# A nanobody against a ScaI family restriction endonuclease

The surface we are looking at belongs to a bacterial ScaI family restriction endonuclease. Two neighbouring loops present hydrophobic side chains, with a polar strand and a helix beside them.

The target sequence: MSSPYLGQPVENWPCITNKLIEDHPLEESQIVECCLAAWNDIYYSKIGRHGFRIGVDIFVRPQIIGALLHELIPAEIVASNPGLWQREQRYDDKDIVYIPNSNYSIELKTSSNASKIFGNRSYAQAPTESKKSKDGYYLTINFEQIKERSDSPPDITIIRFGWIDHTDWIGQAAETGQQARLSKDAYAYKLKTLYSKR

The starting nanobody: QWQLVESGGGLVQAGGSLRLSCTASGFTIDGIAFGWYRQTAGNEREWVAFIATDDRTVYADSVKGRFTISRDNAKNTVYLQMNSLKPEDTAVYYCAAFRFVGRGGGYVQEYWGQGTPVTVSS

Structure prediction before any mutation:
């Protein structure tokens, strides 16, 4: 599917983004509620027969937190919308699939950076007949790292939602750059902040 | 055997109406999600209408206000009422059933009909 921003100057992008979010089958409040519920399940659940808690008894790397969000957020959306959504099932599915029309399916990105989202350099690549595009709706979650015991659990810092194209990903200039980051214009005009800790 | 048979297609003038039927055999449609899709030559199938397991309905923008999906559990049939038809609605229309497996919705079994052609003349 072609980009909704194709041939449009940057000053038109905010209006296009608003329309894309308004047309999406999930309400903004549903998205935020599902993310916060998944977060609460990670940090306030008891694990196993000894009742271990993440952030209290055991401390895990951010990659594990991200992986849990990647499982729990889709599960929350599916449970809240029976018969309309499913989790990733096929090798080329988005992370959260809208069954009626896959154009509304959502790619999920999480990061322990305070405000930035990163992906594999391959996200910057144009689609081919053998490789499906990652262009489409993105749900991005930034969260606090916890490296040592604290008086309070860490928080989600930012939740953003919008449409990201492969052209919005920027590879690193360094010779070791296997990561891509989102352009400043994507953050400013293609992603709407649905939630901020501040 | 789970089978879906579409019927009710045909030739109609612009502005006219048709009702497509999708009759299920080998299973009851109660609690099953269904969708109507359409396809023109050389193009991918396009979503038209969907009815969820709890009877919530959603429509593609191109058909909102003109098309209505419904079900009749007693007749084991899903309908697509198509009003105010346009030449752009010309396509082969397919019915699909979506059976959800597992509590988290992690697997969906799809069943497709053979299609019924609809031609809207100007």
């Amino acid at each position: 599917m072609s980009s909704p921003y194709l041939g449009q100057p940057v000053e038109n992008w905010p209006c296009i983004t608003n329309k894309l979010i308004e047309d999406h089958p999930l309400e903004e409040s549903q998205i935020v509620e599902c993310c916060l519920a998944a977060w609460n399940d990670i940090y306030y659940s008891k694990i196993g027969r000894h009742g271990f808690r993440i952030g209290v008894d055991i401390f895990v790397r951010p990659q594990i937190i991200g992986a849990l969000l990647h499982e729990l957020i889709p599960a929350e959306i599916v449970a809240s919308n029976p018969g309309l959504w499913q989790r990733e099932q096929r090798y080329d599915d988005k992370d959260i699939v809208y069954i009626p029309n896959s154009n509304y399916s959502i790619e999920l990105k999480t990061s322990s950076n305070a405000s930035k989202i990163f992906g594999n350099r391959s996200y910057a690549q144009a689609p081919t007949e053998s490789k499906k595009s990652k262009d489409g709706y993105y749900l991005t979650i930034n969260f606090e790292q916890i490296k040592e015991r604290s008086d309070s659990p860490p928080d989600i810092t930012i939740i953003r939602f919008g449409w990201i194209d492969h052209t919005d990903w920027i590879g690193q200039a360094a010779e070791t750059g296997q990561q891509a980051r989102l352009s400043k214009d994507a953050y400013a005009y293609k992603l709407k902040t649905l939630y901020s800790k501040r | 055997q789970w089978q879906l048979v579409e019927s009710g297609g045909g030739l109609v003038q612009a502005g006219g109406s048709l009702r497509l039927s999708c009759t299920a055999s080998g299973f009851t449609i109660d609690g099953i999600a269904f969708g109507w899709y359409r396809q023109t030559a050389g193009n991918e199938r396009e979503w038209v209408a969907f009815i969820a397991t709890d009877d919530r309905t959603v429509y593609a923008d191109s058909v909102k206000g003109r098309f209505t999906i419904s079900r009749d559990n007693a007749k084991n049939t899903v309908y697509l009422q198509m009003n105010s038809l346009k030449p752009e609605d010309t396509a082969v229309y397919y019915c699909a059933a979506f059976r959800f497996v597992g509590r988290g919705g992690g697997y969906v079994q799809e069943y497709w009909g053979q299609g019924t052609p609809v031609t809207v003349s100007s």

Numbering runs sequentially along each chain, without an antibody scheme. The binder's framework, CDR2 and CDR3 cover target Gly83, Leu84, Ile99 and Pro100, and CDR3 also reaches target Gln86 and Gln89. Every structure and change in binding here is computed, and none is measured. Each step edits the current lead, the best design so far.

## The Ile99 loop and its neighbours

We begin with p.Phe98Pro and p.Gly106Ala in CDR3. Binder Phe98 rests on target Ile99, while Gly106 grazes target Arg87 and Gln89. The variant is predicted to bind far worse, and no reliable pose emerges. Proline removes an aromatic ring and restricts the backbone, which may distort the loop.

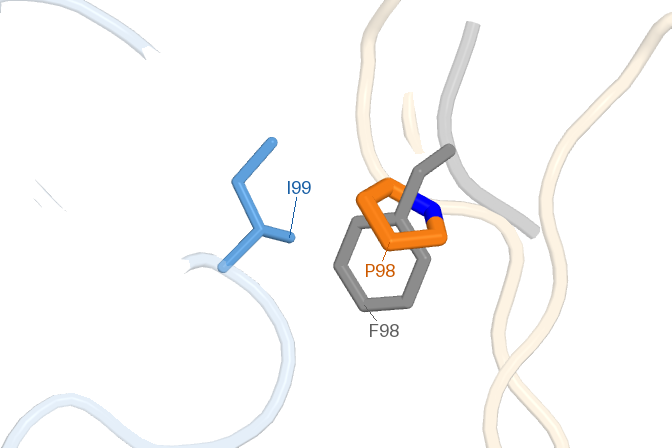
The p.Phe98Pro edit near target Ile99, overlaid on the earlier pose, with the old side chain gray, the new orange and target residues blue. Dashes in these pictures mark polar contacts in a single prediction; only those that persist from model to model count as bonds in the text.

Next come p.Gly31Asn, p.Phe98Tyr, p.Phe100Val and p.Tyr107Asp. Binder Gly31 has no steady partner, both phenylalanines touch target Ile99, Phe100 also covers target Gly83, and Tyr107 meets target Gln89. Expected affinity falls sharply, and the binder cannot be placed confidently. Valine may be too small to replace the ring, but four edits share this result.

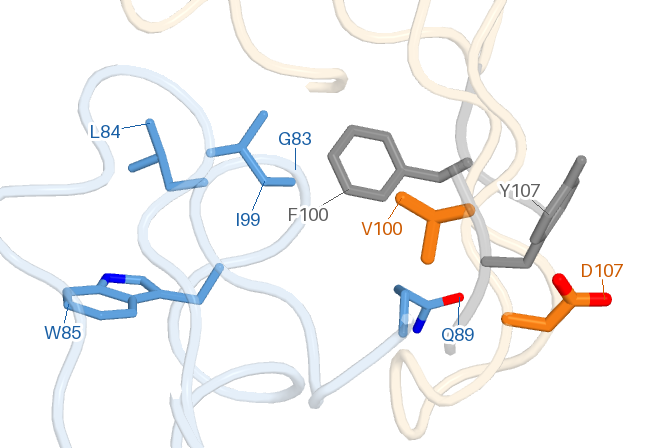
Edits p.Phe100Val and p.Tyr107Asp with target Gly83, Gln89 and Ile99.

## The Leu84 rim and the CDR3 loop

In CDR2 we have p.Asp54Asn and p.Arg56Lys. Binder Asp54 skims target Pro82, and Arg56 skims target Asn81 and Leu84. This pair is predicted to bind better and becomes the current lead. Asn54 stays peripheral, while binder Lys56 and Val58 settle against target Leu84. Lysine's flexible hydrocarbon stem may suit the leucine, though removing the aspartate's charge could also matter.

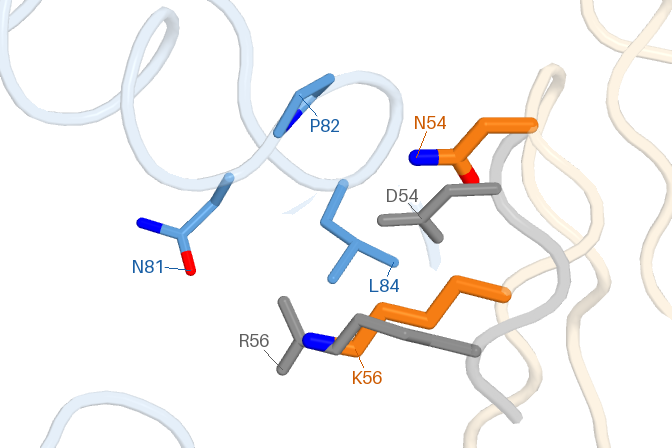
Edits p.Arg56Lys and p.Asp54Asn beside target Asn81, Pro82 and Leu84.

Now take p.Phe98Leu and p.Gly106Trp, replacing the ring on target Ile99 and a glycine lightly touching target Gln86, Arg87 and Gln89. They are expected to reduce affinity. The tryptophan reaches target Ala75, Val78 and Arg87, but the leucine scarcely meets Ile99. The added surface apparently fails to repay the loss at the centre.

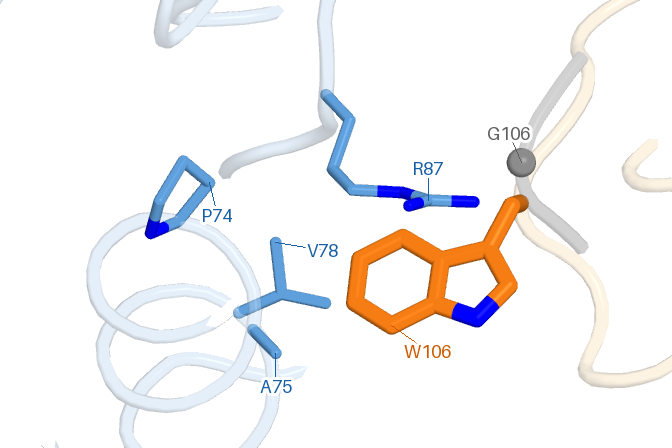
Edit p.Gly106Trp with target Ala75, Val78 and Arg87.

The following step combines p.Val58Ile, p.Gly106Ser, p.Tyr107Leu and p.Val108Gln. Binder Val58 contacts target Leu84. The other three lie along the target's Gln86 to Gln89 stretch, where binder Val108 leans on Gln86 and forms a backbone hydrogen bond with Gln89. Predicted binding is much worse. Binder Ile58 keeps its contact and Leu107 meets target Gln86, but Gln108 has no steady partner and Lys56 leaves target Leu84. Losing the valine's anchorage is a plausible cause.

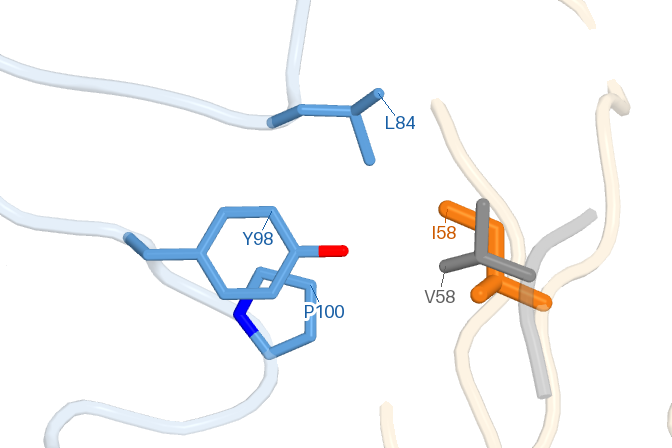
Edit p.Val58Ile among target Leu84, Tyr98 and Pro100.

Consider p.Phe98Tyr with p.Gly104Tyr. The phenylalanine sits on target Ile99, and the glycine has no lasting contact. The edits are expected to enhance affinity, and both carry forward. Binder Tyr98 retains the Ile99 contact, Tyr104 reaches target Ala79 in the helix, and Thr53 meets target Gly83, although Val58 leaves target Leu84. The likely benefit is extra coverage with the central ring preserved.

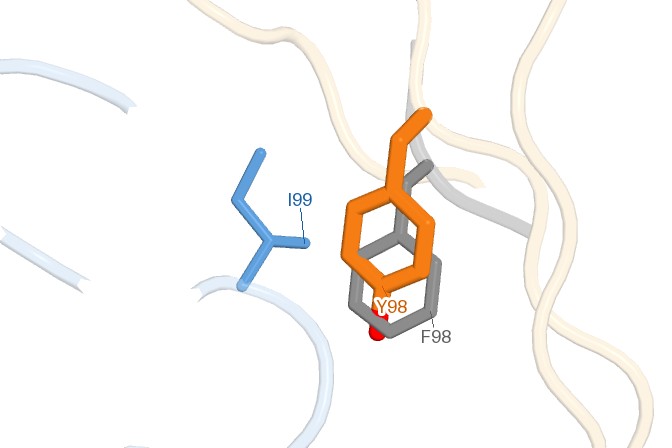
Edit p.Phe98Tyr beside target Ile99.

## The hydrophobic centre

We turn to p.Tyr98Glu and p.Val108Pro, at the ring on target Ile99 and the valine engaging target Gln86 and Gln89. A large loss of affinity is predicted, with no dependable pose. Glutamate probably suits the nonpolar patch poorly, and proline lacks the amide hydrogen that a backbone bond may need.

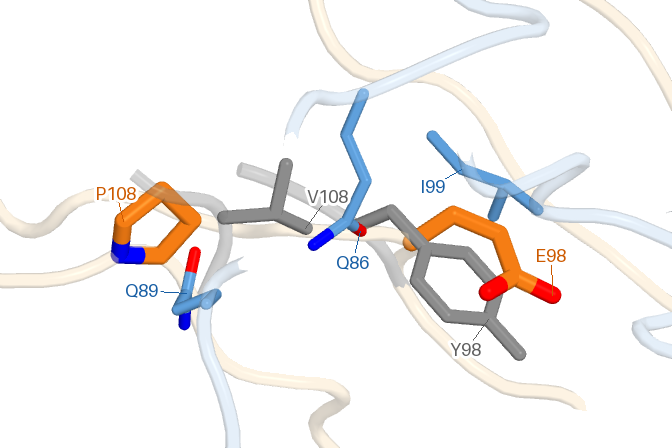
Edits p.Val108Pro and p.Tyr98Glu overlaid on the earlier pose, with target Gln86, Gln89 and Ile99.

Another step brings p.Ala33Asn, p.Phe50Glu, p.Tyr98Val and p.Tyr104Leu. Binder Ala33 brushes target Gly83, Phe50 spans target Leu84, Ile99 and Pro100, and the tyrosines cover target Ile99 and Ala79. This design is predicted to bind far worse, and its placement is uncertain. Removing three rings together probably dismantles much of the hydrophobic contact.

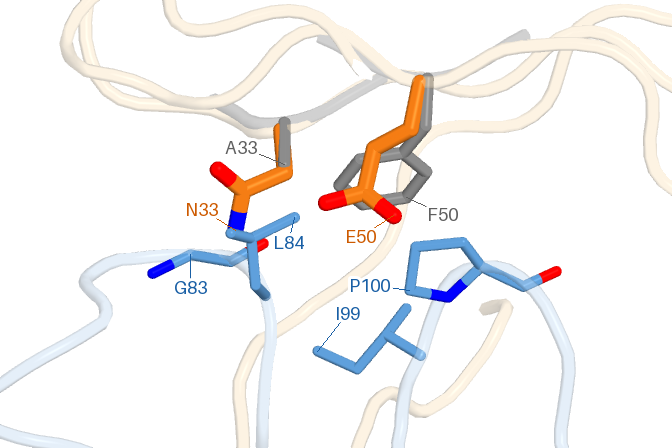
Edits p.Phe50Glu and p.Ala33Asn on the earlier pose, with target Gly83, Leu84, Ile99 and Pro100.

With p.Asn54Asp and p.Tyr98Arg, we alter a glancing contact with target Pro82 and the ring against target Ile99. Modelled affinity drops steeply. Both contacts persist, though binder Thr53 leaves target Gly83. The contacts explain little here, but a charge beside isoleucine may be costly to shield from water.

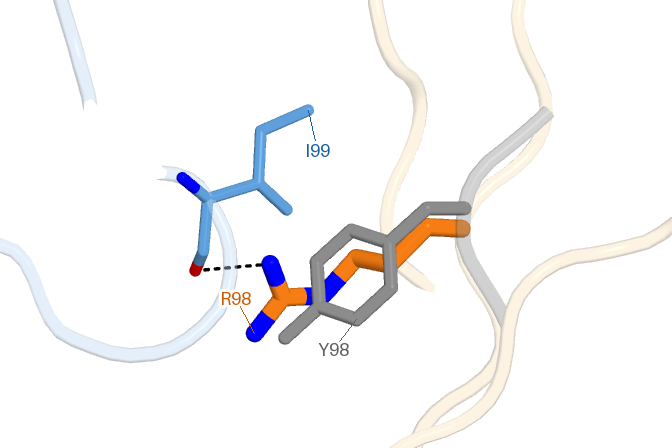
Edit p.Tyr98Arg next to target Ile99.

## The strand edge and Gly83

Now come p.Tyr104Trp and p.Val108His. The tyrosine lies on target Ala79, and the valine holds target Gln86 and Gln89. The pair is expected to reduce affinity greatly. Histidine keeps those contacts and adds a hydrogen bond to Gln89, but tryptophan finds no stable partner and binder Thr53 loses target Gly83. The lost packing may outweigh the extra polar bonding.

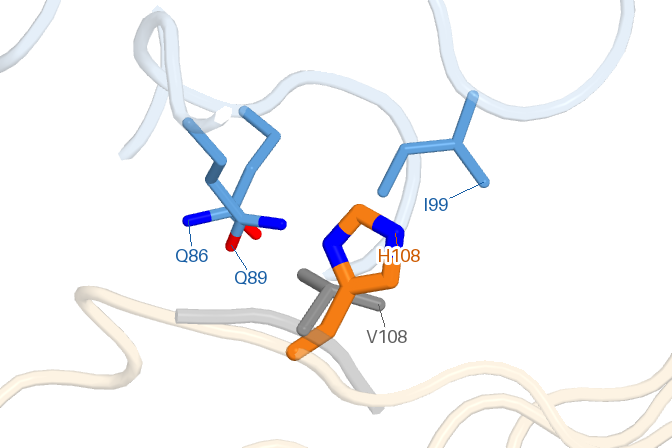
Edit p.Val108His with target Gln86, Gln89 and Ile99.

In p.Ala33Asn and p.Gly105Trp, two small residues grow. The alanine just reaches target Gly83, and the glycine has a backbone hydrogen bond to target Arg87. The prediction is far worse binding. That bond survives and the asparagine bonds to Gly83's backbone, yet binder Ala52 and Thr53 lose their packing on that target loop. Added bulk may push these neighbours away.

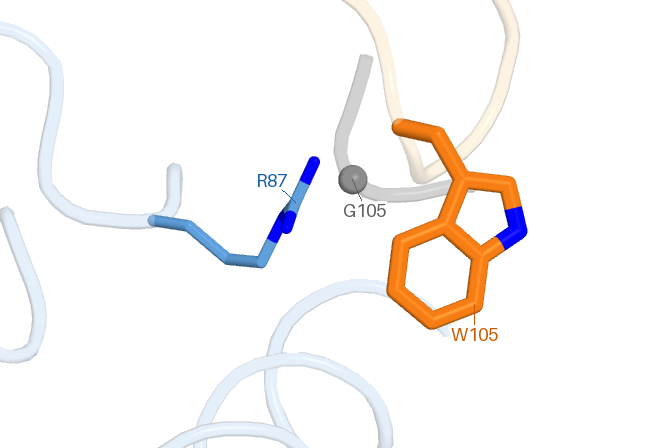
Edit p.Gly105Trp near target Arg87, with the old binder overlaid on the new pose.

## Between Leu84 and Pro100

Here we have p.Phe50Ile, p.Thr53Ile, p.Tyr98Val and p.Gly105Phe. In order, the old residues bridge the two target loops, touch target Gly83, cover target Ile99 and bond to target Arg87. Binding is predicted to be much weaker, and no convincing complex forms. The smaller branched side chains at binder positions 50 and 98 may leave gaps.

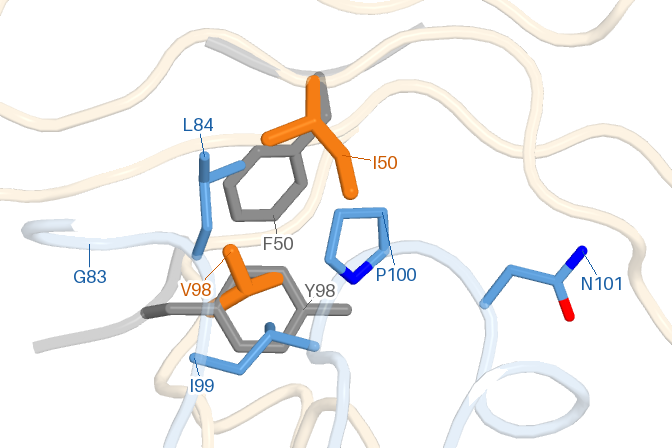
Edits p.Phe50Ile and p.Tyr98Val on the earlier pose, with target Leu84, Ile99 and Pro100.

Then come p.Phe50Tyr, p.Lys56Ala, p.Phe100Ser and p.Gly105Asp. The first three positions together cover target Gly83, Leu84, Ile99 and Pro100, while the glycine bonds to target Arg87. Expected affinity is far lower, with the pose unresolved. Alanine and serine probably strip away packing, so we cannot judge the added tyrosine hydroxyl alone.

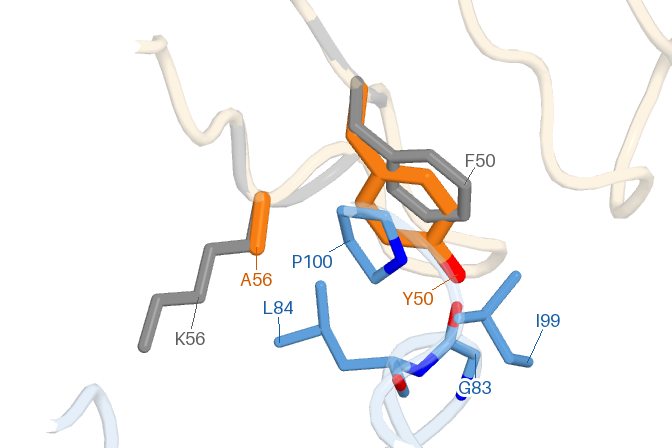
Edits p.Phe50Tyr and p.Lys56Ala on the earlier pose, near target Gly83, Leu84, Ile99 and Pro100.

## Arg87, the helix and the adjoining loops

Take p.Ile29Val and p.Asp30Ser in CDR1, with p.Arg103Ser and p.Tyr107Asp in CDR3. Only the tyrosine has a steady contact, with target Gln89. The variant is predicted to bind better and becomes the current lead. The CDR1 positions stay off the target, and the new aspartate only grazes Gln89. However, binder Ser103 and Tyr104 gain backbone hydrogen bonds with target Arg87, binder Gly105 pairs with it backbone to backbone, and Tyr104 extends to target Ala75. The loop seems better seated, though no single edit can take the credit.

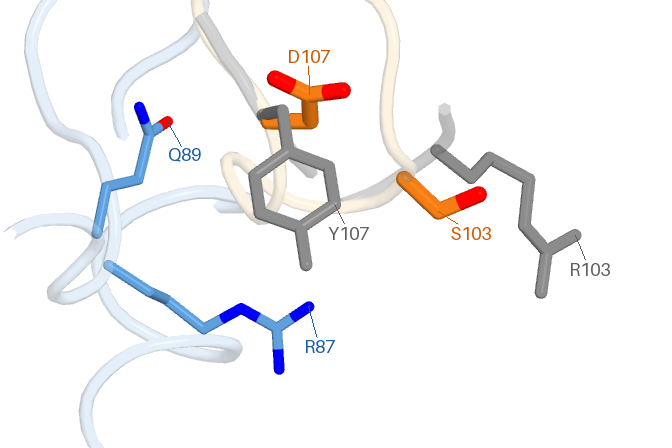
Edits p.Tyr107Asp and p.Arg103Ser with target Arg87 and Gln89.

We move to p.Lys56Arg, p.Tyr104Ser, p.Gly105Tyr and p.Asp107Arg. The lysine touches target Leu84, the tyrosine covers the helix, it and the glycine bond to target Arg87, and the aspartate skims target Gln89. These edits are expected to reduce affinity sharply. The pose shifts: binder Tyr105 reaches target Ala75 and Val78, but Ser104 disengages and framework Tyr37 loses a hydrogen bond to target Ile99's backbone. Moving the ring one position along may unsettle the wider interface.

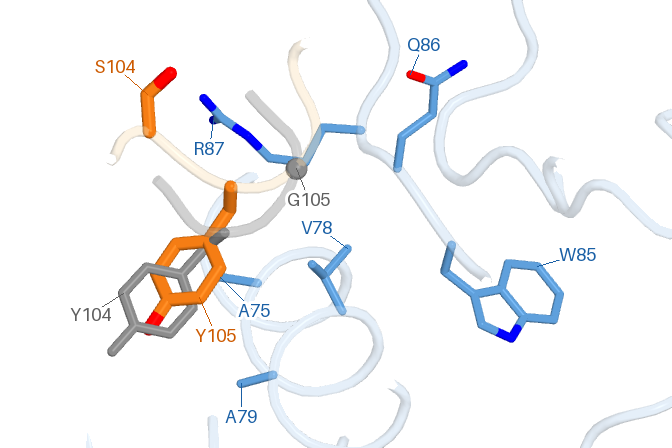
Edits p.Gly105Tyr and p.Tyr104Ser with target Ala75, Val78, Ala79 and Arg87.

Now consider p.Phe50Leu and p.Asn54Ile. The ring spans target Leu84, Ile99 and Pro100, and the asparagine brushes target Pro82. This variant is predicted to bind far worse and has no trustworthy pose. Hydrophobicity alone may not replace a broad ring, although the second edit could contribute.

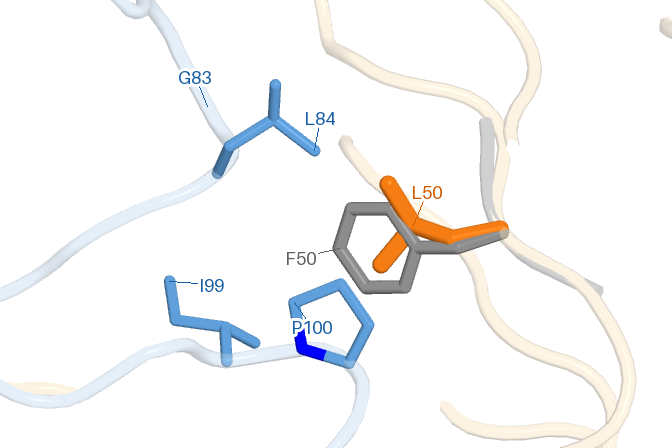
Edit p.Phe50Leu on the earlier pose, with target Leu84, Ile99 and Pro100.

## The whole interface

The best design overall, predicted to bind far better than the start, is: QWQLVESGGGLVQAGGSLRLSCTASGFTVSGIAFGWYRQTAGNEREWVAFIATNDKTVYADSVKGRFTISRDNAKNTVYLQMNSLKPEDTAVYYCAAYRFVGSYGGDVQEYWGQGTPVTVSS

It carries p.Ile29Val, p.Asp30Ser, p.Asp54Asn, p.Arg56Lys, p.Phe98Tyr, p.Arg103Ser, p.Gly104Tyr and p.Tyr107Asp, and its interface is modelled with confidence.

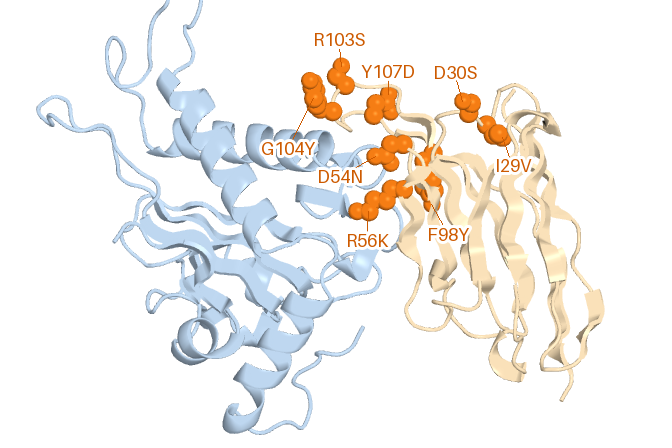
The final complex, with the target pale blue, the binder pale orange and the changed side chains as orange spheres.

So what does this target want? The predictions favor an aromatic centre, with binder Phe50, Tyr98 and Phe100 around target Ile99, and framework Tyr37 and Trp47 against target Pro100. Binder Ala52, Thr53 and Lys56 complete the rim over target Gly83 and Leu84. In CDR3, they favor Tyr104 on the helix, small Ser103 and Gly105 making backbone bonds with target Arg87, and Val108 against target Gln86.

They argue against shrinking or charging the central rings, enlarging binder Gly105, or replacing binder Tyr104 or Val108. Because edits always come in groups, these preferences remain inferences, but new contacts seldom rescue predicted affinity when the established anchors give way.